# Refining a minibinder against a Pseudomonas DUF1824 protein

The starting design is a 64-residue minibinder that lays its β-strands across a largely helical patch of its target, a DUF1824 family protein from Pseudomonas.

Target sequence: MDTCQSFSTVEIKNLVFQHLCDCSPAQQVVFAACRVPFYACTRLRFGEPEDVLVVAELPNGILYFGEGDEGFGLGLPDGQGRLHCQGQYALALTQALSRAGFHR

Starting design: MRLEITDEEVIFYDEEGDIVVMISRKYVDSIEITKDKNGNYVFTLEVEGFKFRMTAPGDFEILN

Predicted structure:
Amino acid sequence: MDTCQSFSTVEIKNLVFQHLCDCSPAQQVVFAACRVPFYACTRLRFGEPEDVLVVAELPNGILYFGEGDEGFGLGLPDGQGRLHCQGQYALALTQALSRAGFHR
Amino acid sequence: MRLEITDEEVIFYDEEGDIVVMISRKYVDSIEITKDKNGNYVFTLEVEGFKFRMTAPGDFEILN
Repeated sequence: MDTCQSFSTVEIKNLVFQHLCDCSPAQQVVFAACRVPFYACTRLRFGEPEDVLVVAELPNGILYFGEGDEGFGLGLPDGQGRLHCQGQYALALTQALSRAGFHR
Repeated sequence: MRLEITDEEVIFYDEEGDIVVMISRKYVDSIEITKDKNGNYVFTLEVEGFKFRMTAPGDFEILN
């Protein structure tokens, strides 16, 4: 288990919970359904690698939290354990879920 | 994931027993609890027009 992150698991869980309060009830259920125990992954954006924390595996993308962004984004796995950034990042959780097709 | 249903809320817990989400019952259009052929409870929730099916313990499925 890699422990190089600046946020603790408890801090991330609390942050996710706070963001979920702004999500619609249906968005909250989608998140609960697709959540995973948090794990680190490498995001590629413009060829730049950056560590992010995966919080859910949605049907159409991997939902992650970027500690440097202090926000959420969507990524697609590249088959080598990395995530290719899908559009905007550094989003509120409700925005990331909406972009994944689960509108407020 | 574990699901708790009370008169007031539907609560989702993670594997460590921490709350993931709490949904007020007023947003839940329907709740149906049945058993599958293996004896597992199956929860079908309707929330804001979306239908969700969950097996306890186990899987989660979005039906729309």

The binder's Phe12, Val20, Val21, Ile23, Val47, Phe50, Phe52, Phe60 and Ile62 cover a mostly nonpolar stretch of the target, from Pro25 to Ala33. Beside it, the binder's Asp14, Glu16 and Asp18 form salt bridges with target Lys13, and its Glu15 pairs with target Arg35.

All structures and binding changes described here are computed, and none has been checked by experiment. Each variant is built on and compared with the working design, the best so far. Residues belong to the binder unless marked as the target's.

## Variant 1

Met22→Phe is predicted to be unfavorable for binding. Both side chains only graze target Gln28 from strand 3, so the ring adds no packing, while neighboring Val21 loses contact with target Ala32. The working design keeps Met22.

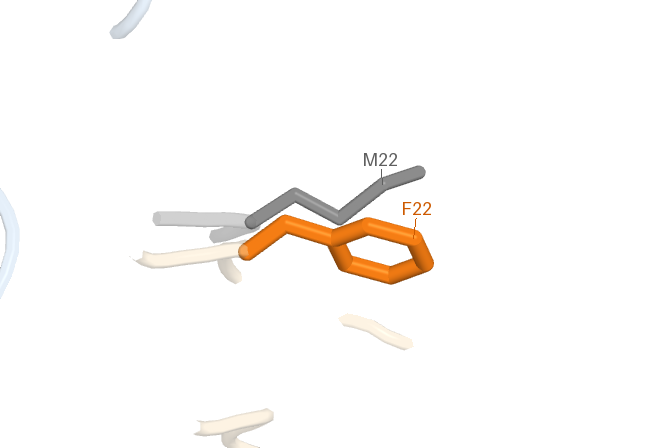
Met22→Phe, with the old side chain gray and the new one orange; target residues, blue in close-ups, are too distant to appear here. These views use one predicted model apiece and draw its polar contacts as dashes; the text goes by what most predictions agree on, which may be fewer bonds.

## Variant 2

Glu15→Ile is expected to destabilize the complex greatly. The loop glutamate forms a salt bridge with target Arg35, whereas uncharged isoleucine finds no lasting partner. Losing that charge pair probably explains the drop, and Glu15 stays.

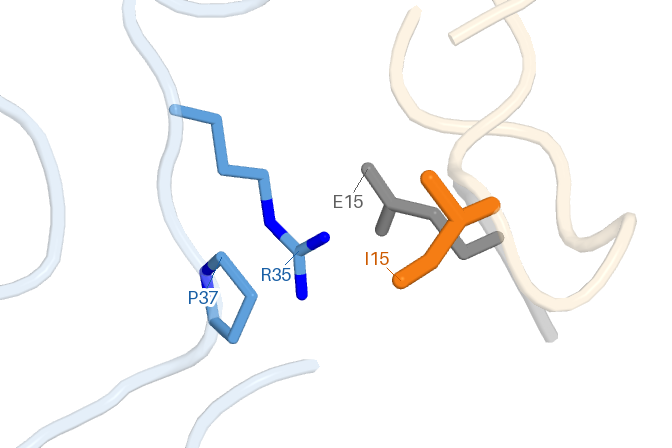
Glu15→Ile beside target Arg35 and Pro37.

## Variant 3

If Leu3→Met/Ile33→Thr/Glu61→Arg/Ile62→Leu is introduced, predicted binding improves. Positions 3 and 33 have no stable contact before or after. On strand 7, Arg61 now brushes target Ala33, and Leu62 keeps isoleucine's contact with target Phe102 but gives up target Val30.

Elsewhere, Met1, Val47 and Glu48 gain packing, while Val20 and Ile23 lose some. No single substitution can take the credit, and all four enter the working design.

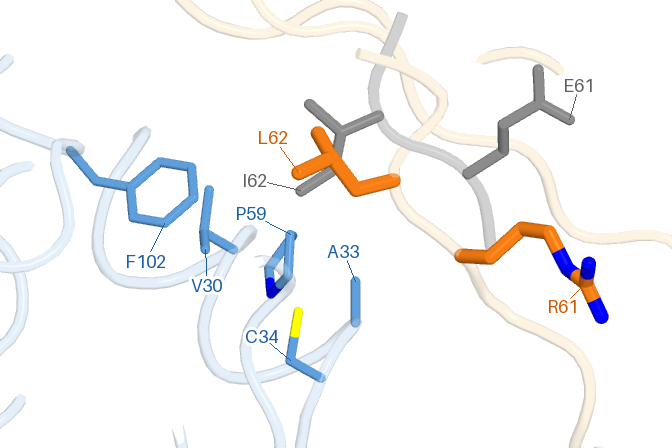
Ile62→Leu/Glu61→Arg with target Val30, Ala33, Cys34, Pro59 and Phe102.

## Variant 4

Phe12→Tyr is modelled as strongly unfavorable. Phenylalanine on strand 2 rests against target Val29 and Ala32, but tyrosine holds only the alanine, and Met1 loses its packing too. The added hydroxyl may be hard to accommodate against this nonpolar helix face. Phe12 is retained.

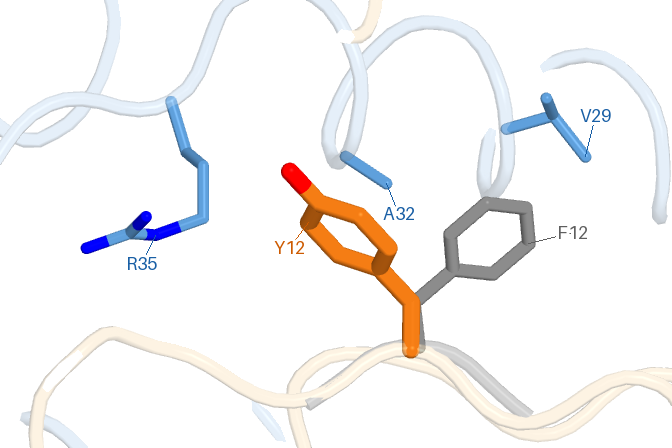
Phe12→Tyr with target Val29, Ala32 and Arg35.

## Variant 5

The computed outcome of Asp18→Trp/Met22→Gln/Tyr27→Val is a less stable complex. Loop position 18 trades its salt bridge with target Lys13 for packing against target Val10. Position 22 still skims target Gln28, and position 27 still meets target Pro25. The lost charge is a plausible cause, though it is not tested alone, and the variant is dropped.

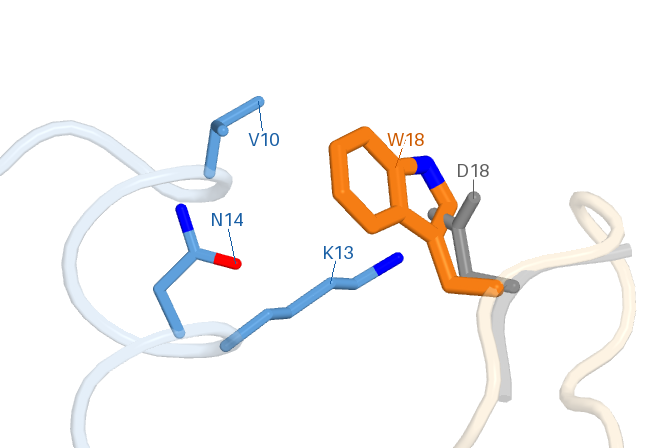
Asp18→Trp with target Val10, Lys13 and Asn14.

## Variant 6

With Val21→Trp/Leu45→Val/Phe50→Lys, the prediction is severely impaired binding. The variant cannot be placed reliably on the target, so its contacts are unknown. Beforehand, Val21 sits against target Gln28 and Ala32, Phe50 meets target Ala26 and Phe102, and Leu45 has no regular partner. Crowding at 21 or a charge in the nonpolar site at 50 could be responsible. None of the three is kept.

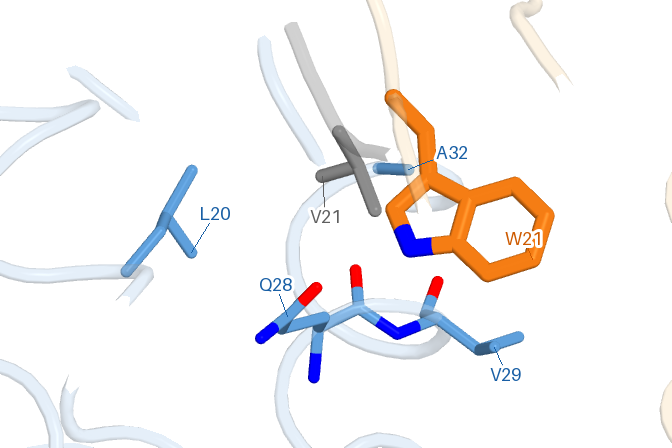
Val21→Trp with target Leu20, Gln28, Val29 and Ala32.

## Variant 7

Ile19→Phe is predicted to be highly unfavorable. The loop isoleucine only just reaches target Phe17, whereas phenylalanine settles against it, and Ile23 gains target Val29. These contacts do not explain the result, a reminder that more packing need not mean a better design. Ile19 stays.

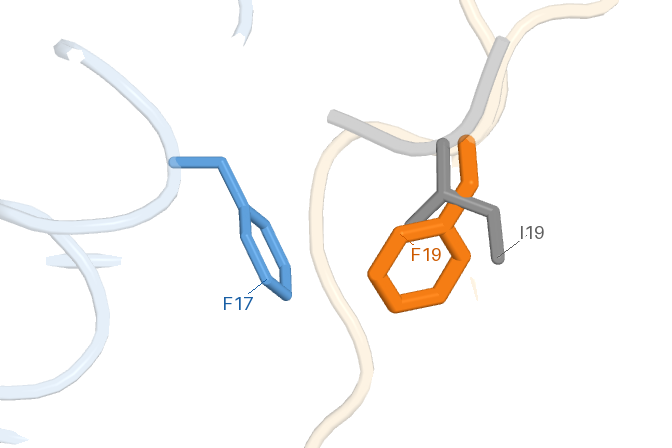
Ile19→Phe beside target Phe17.

## Variant 8

Phe50→Tyr stabilizes the modelled complex. Both rings reach from strand 6 to target Ala26 and Phe102, so the contacts offer no clear reason for the gain. Presumably this site can house a hydroxyl while preserving the aromatic packing, unlike position 12. Tyr50 joins the working design.

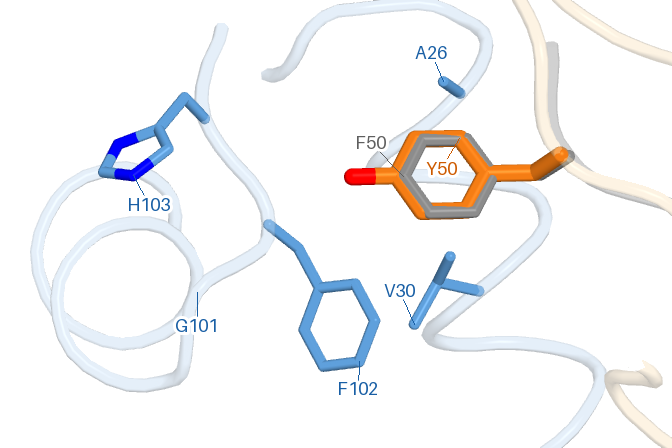
Phe50→Tyr with target Ala26, Val30, Gly101, Phe102 and His103.

## Variant 9

Introducing Glu16→Asp/Val21→Thr/Tyr27→Asn is expected to improve binding. Asp16 preserves the salt bridge with target Lys13, and Asn27 remains against target Pro25. Threonine resembles valine in shape but carries a hydroxyl: at 21 it adds a hydrogen bond to target Gln28 and exchanges target Ala32 for target Leu20.

Nearby, Ile19 and Met22 close onto target Phe17, and Ile23 regains target Val29. The hydrogen bond may contribute, but the substitutions arrive together, and all three are carried forward.

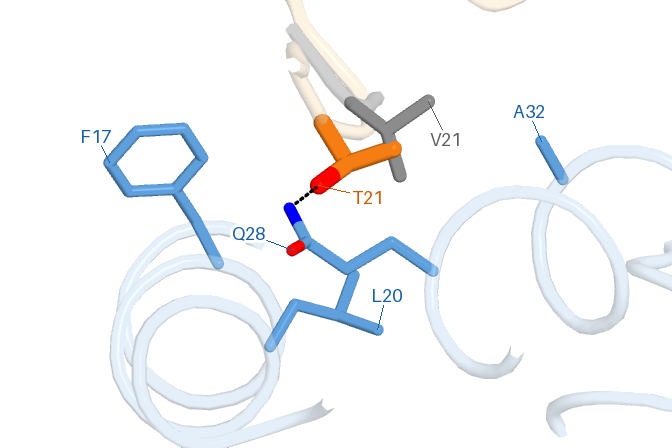
Val21→Thr with target Phe17, Leu20, Gln28 and Ala32.

## Variant 10

Phe12→Tyr/Asp18→Ser/Val20→Ala/Glu48→Leu is computed to be very unfavorable, and no dependable bound arrangement emerges. In the working design, Asp18 pairs with target Lys13, Val20 lies against target Phe31 and Arg35, and Glu48 hydrogen-bonds to the backbone of target Ala26. The replacements remove charge or bulk from these sites, and Tyr12 has already fared badly alone. The variant is set aside.

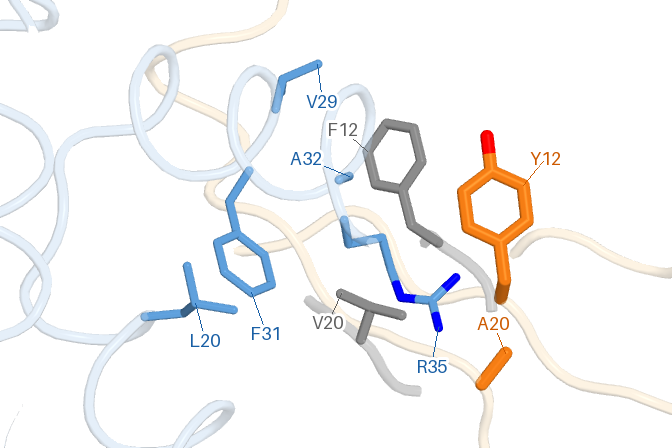
Val20→Ala/Phe12→Tyr, laid onto the earlier design's pose, with target Leu20, Val29, Phe31, Ala32 and Arg35.

## Variant 11

The predicted outcome of Asp14→Ser/Asn27→Phe/Tyr50→Trp is a much less stable complex. Ser14 gives up the salt bridge with target Lys13 and merely brushes target Arg35. Asp16 loses its bridge as well, and Ile19 and Thr21 shed some packing. Phe27 and Trp50 keep their predecessors' partners, which points tentatively to the disrupted acidic cluster. The working design stands.

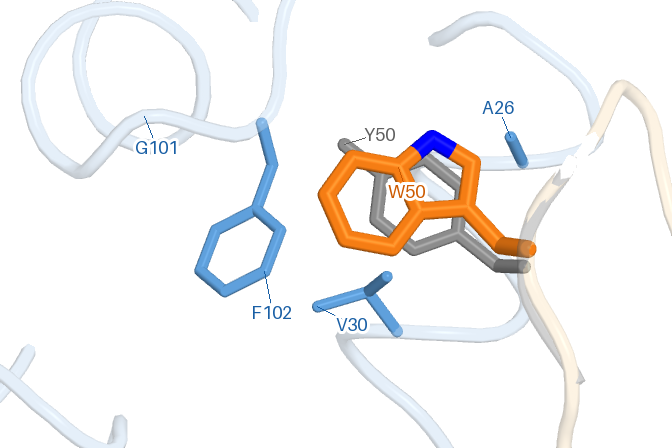
Tyr50→Trp with target Ala26, Val30, Gly101 and Phe102.

## Variant 12

If Asp16→Glu is introduced, predicted binding is essentially unchanged. Either acid reaches target Lys13 from the loop. This reversal suggests that the gain in variant 9 comes from position 21, position 27 or both. Asp16 remains.

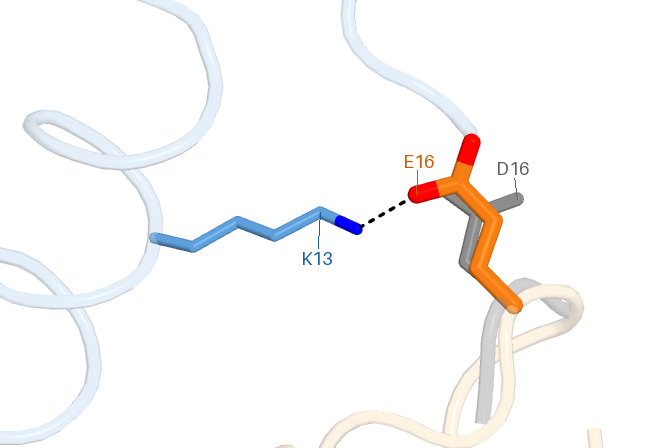
Asp16→Glu beside target Lys13.

## Variant 13

Tyr13→Arg/Asp18→Glu/Thr21→Ala/Asn27→Asp is expected to be strongly unfavorable. Glu18 keeps the charge but makes only glancing contact with target Lys13 in place of a salt bridge. Ala21 loses both the hydrogen bond to target Gln28 and the packing against target Leu20. Binder position 13 still has no lasting contact, and position 27 still meets target Pro25, so 18 and 21 are the likelier causes. Nothing is adopted.

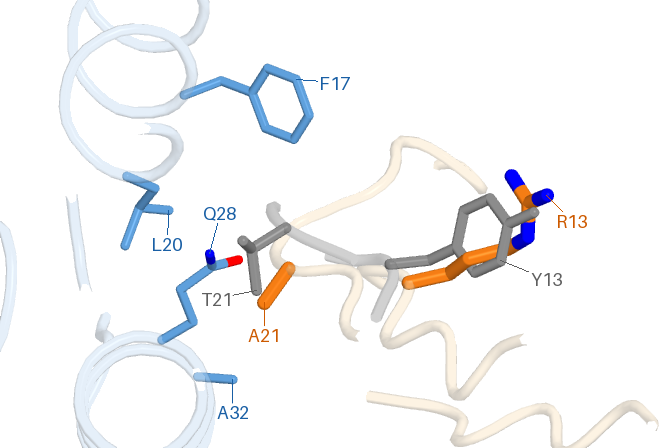
Thr21→Ala/Tyr13→Arg with target Phe17, Leu20, Gln28 and Ala32.

## Variant 14

Asp16→Gln/Phe52→Leu/Phe60→Leu/Leu62→Ile destabilizes the computed complex. Gln16 replaces the salt bridge to target Lys13 with a hydrogen bond. The leucines cover less helix than the rings: position 52 loses target Val30 and Ala33, and position 60 loses target Val29. Position 62 moves from target Phe102 to target Val30 and Ala33, apparently without making up the difference. The variant is dropped.

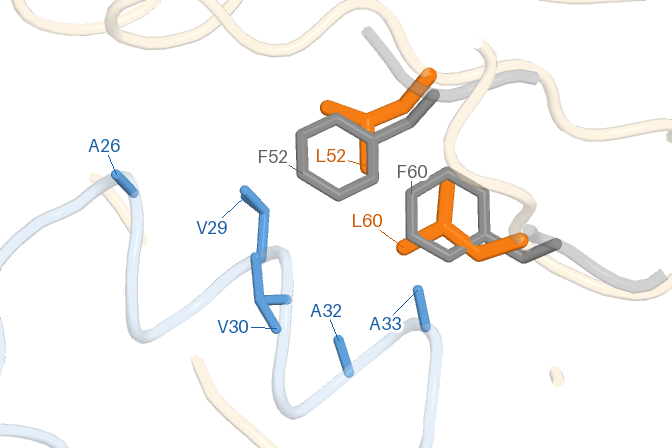
Phe60→Leu/Phe52→Leu with target Ala26, Val29, Val30, Ala32 and Ala33.

## Variant 15

If Thr21→Ala is made alone, modelled binding is impaired. Alanine still touches target Gln28 but loses the hydrogen bond and no longer reaches target Leu20, while Met22 slips off target Phe17. Threonine's hydroxyl, its greater bulk or both appear useful, and it stays. The larger drop in variant 13 suggests that the other substitutions there add a cost.

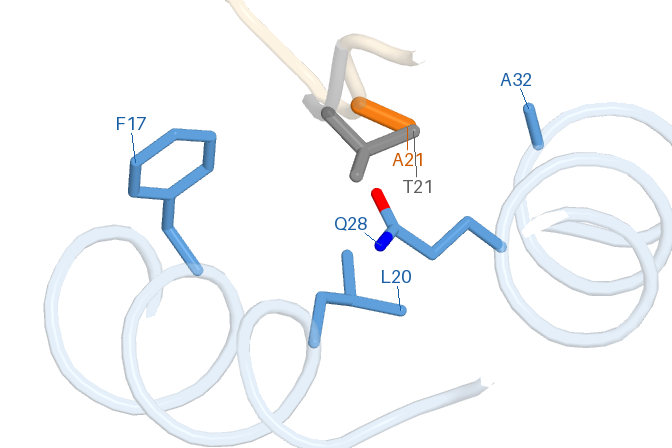
Thr21→Ala with target Phe17, Leu20, Gln28 and Ala32.

## Variant 16

For Phe12→Ile/Asp14→Asn/Glu15→Asp/Glu48→Gln, the prediction is highly unfavorable. Ile12 loses target Val29, and neutral Asn14 loses the bridge to target Lys13, as does Asp16. Asp15 no longer holds target Arg35, perhaps because it is shorter than glutamate. Gln48 keeps the hydrogen bond to the backbone of target Ala26 but leaves target Pro25. Seemingly conservative changes can thus disturb much of an interface together, and none is kept.

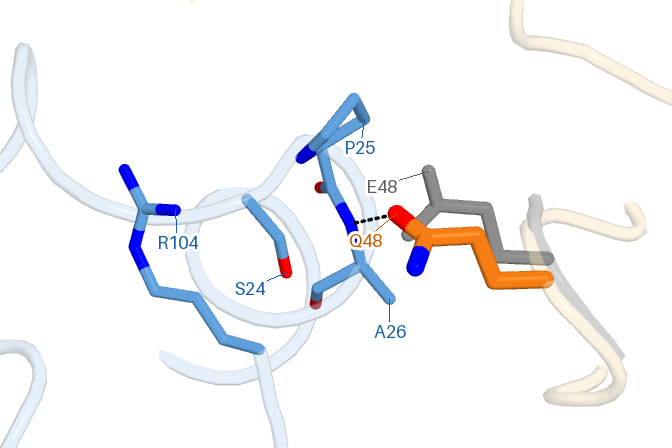
Glu48→Gln with target Ser24, Pro25, Ala26 and Arg104.

## Variant 17

The expected outcome of Asp14→Glu/Asp16→Glu/Thr55→Tyr/Phe60→Leu is a less stable complex. Glu14 bridges to target Arg35 as well as target Lys13, but Glu16 loses its hold on that lysine. Position 55 has no stable contact either way. Leu60 again loses target Val29, and Thr21, Met22 and Phe52 shed some packing. These losses may outweigh the added charge pair, and the working design is unchanged.

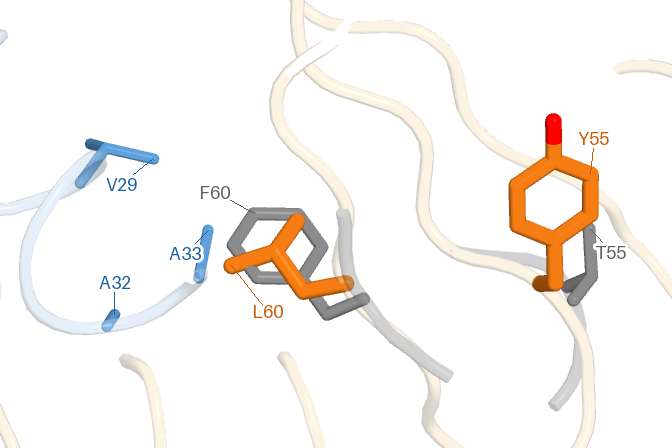
Phe60→Leu/Thr55→Tyr with target Val29, Ala32 and Ala33.

## The final design

The best design is variant 9, which also carries the substitutions of variants 3 and 8. It is predicted to bind far better than the starting design, and its interface is modelled with confidence.

Final design: MRMEITDEEVIFYDEDGDIVTMISRKNVDSIETTKDKNGNYVFTLEVEGYKFRMTAPGDFRLLN

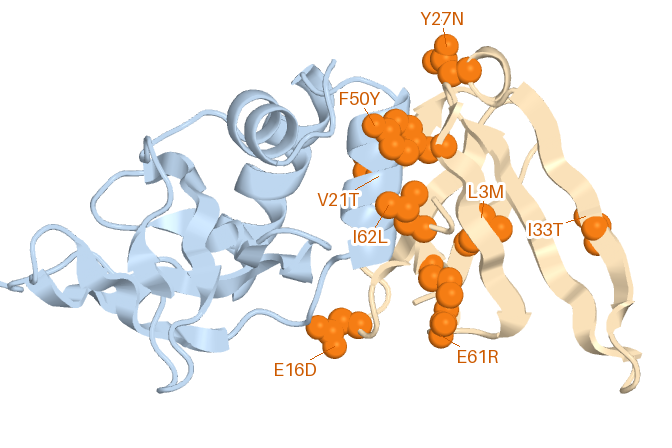
The whole final complex, with the target pale blue, the binder pale orange and side chains that differ from the start as orange spheres.

## What this target wants from a binder

The predictions favor a broad nonpolar face over target Pro25 to Ala33 and target Phe102. Phe12, Phe52, Phe60 and Tyr50 supply the rings, supported by Val20, Ile23, Val47 and Leu62. Tyrosine is preferred to phenylalanine at 50, but the reverse holds strongly at 12. Aliphatic replacements at 12, 52 and 60 look unfavorable, though they appear only alongside other substitutions.

They also favor acids facing the target's basic residues: Asp14, Asp18 and either acid at 16 for target Lys13, and Glu15 for target Arg35. Reach seems to matter along with charge. Small, polar Thr21 suits target Gln28, while Glu48 supplies a hydrogen bond to the backbone of target Ala26.

The predictions argue against neutralizing the acids at 14, 15 and 18, trimming Thr21 to alanine, or placing phenylalanine at 19 or 22, even where a larger side chain appears to add contact.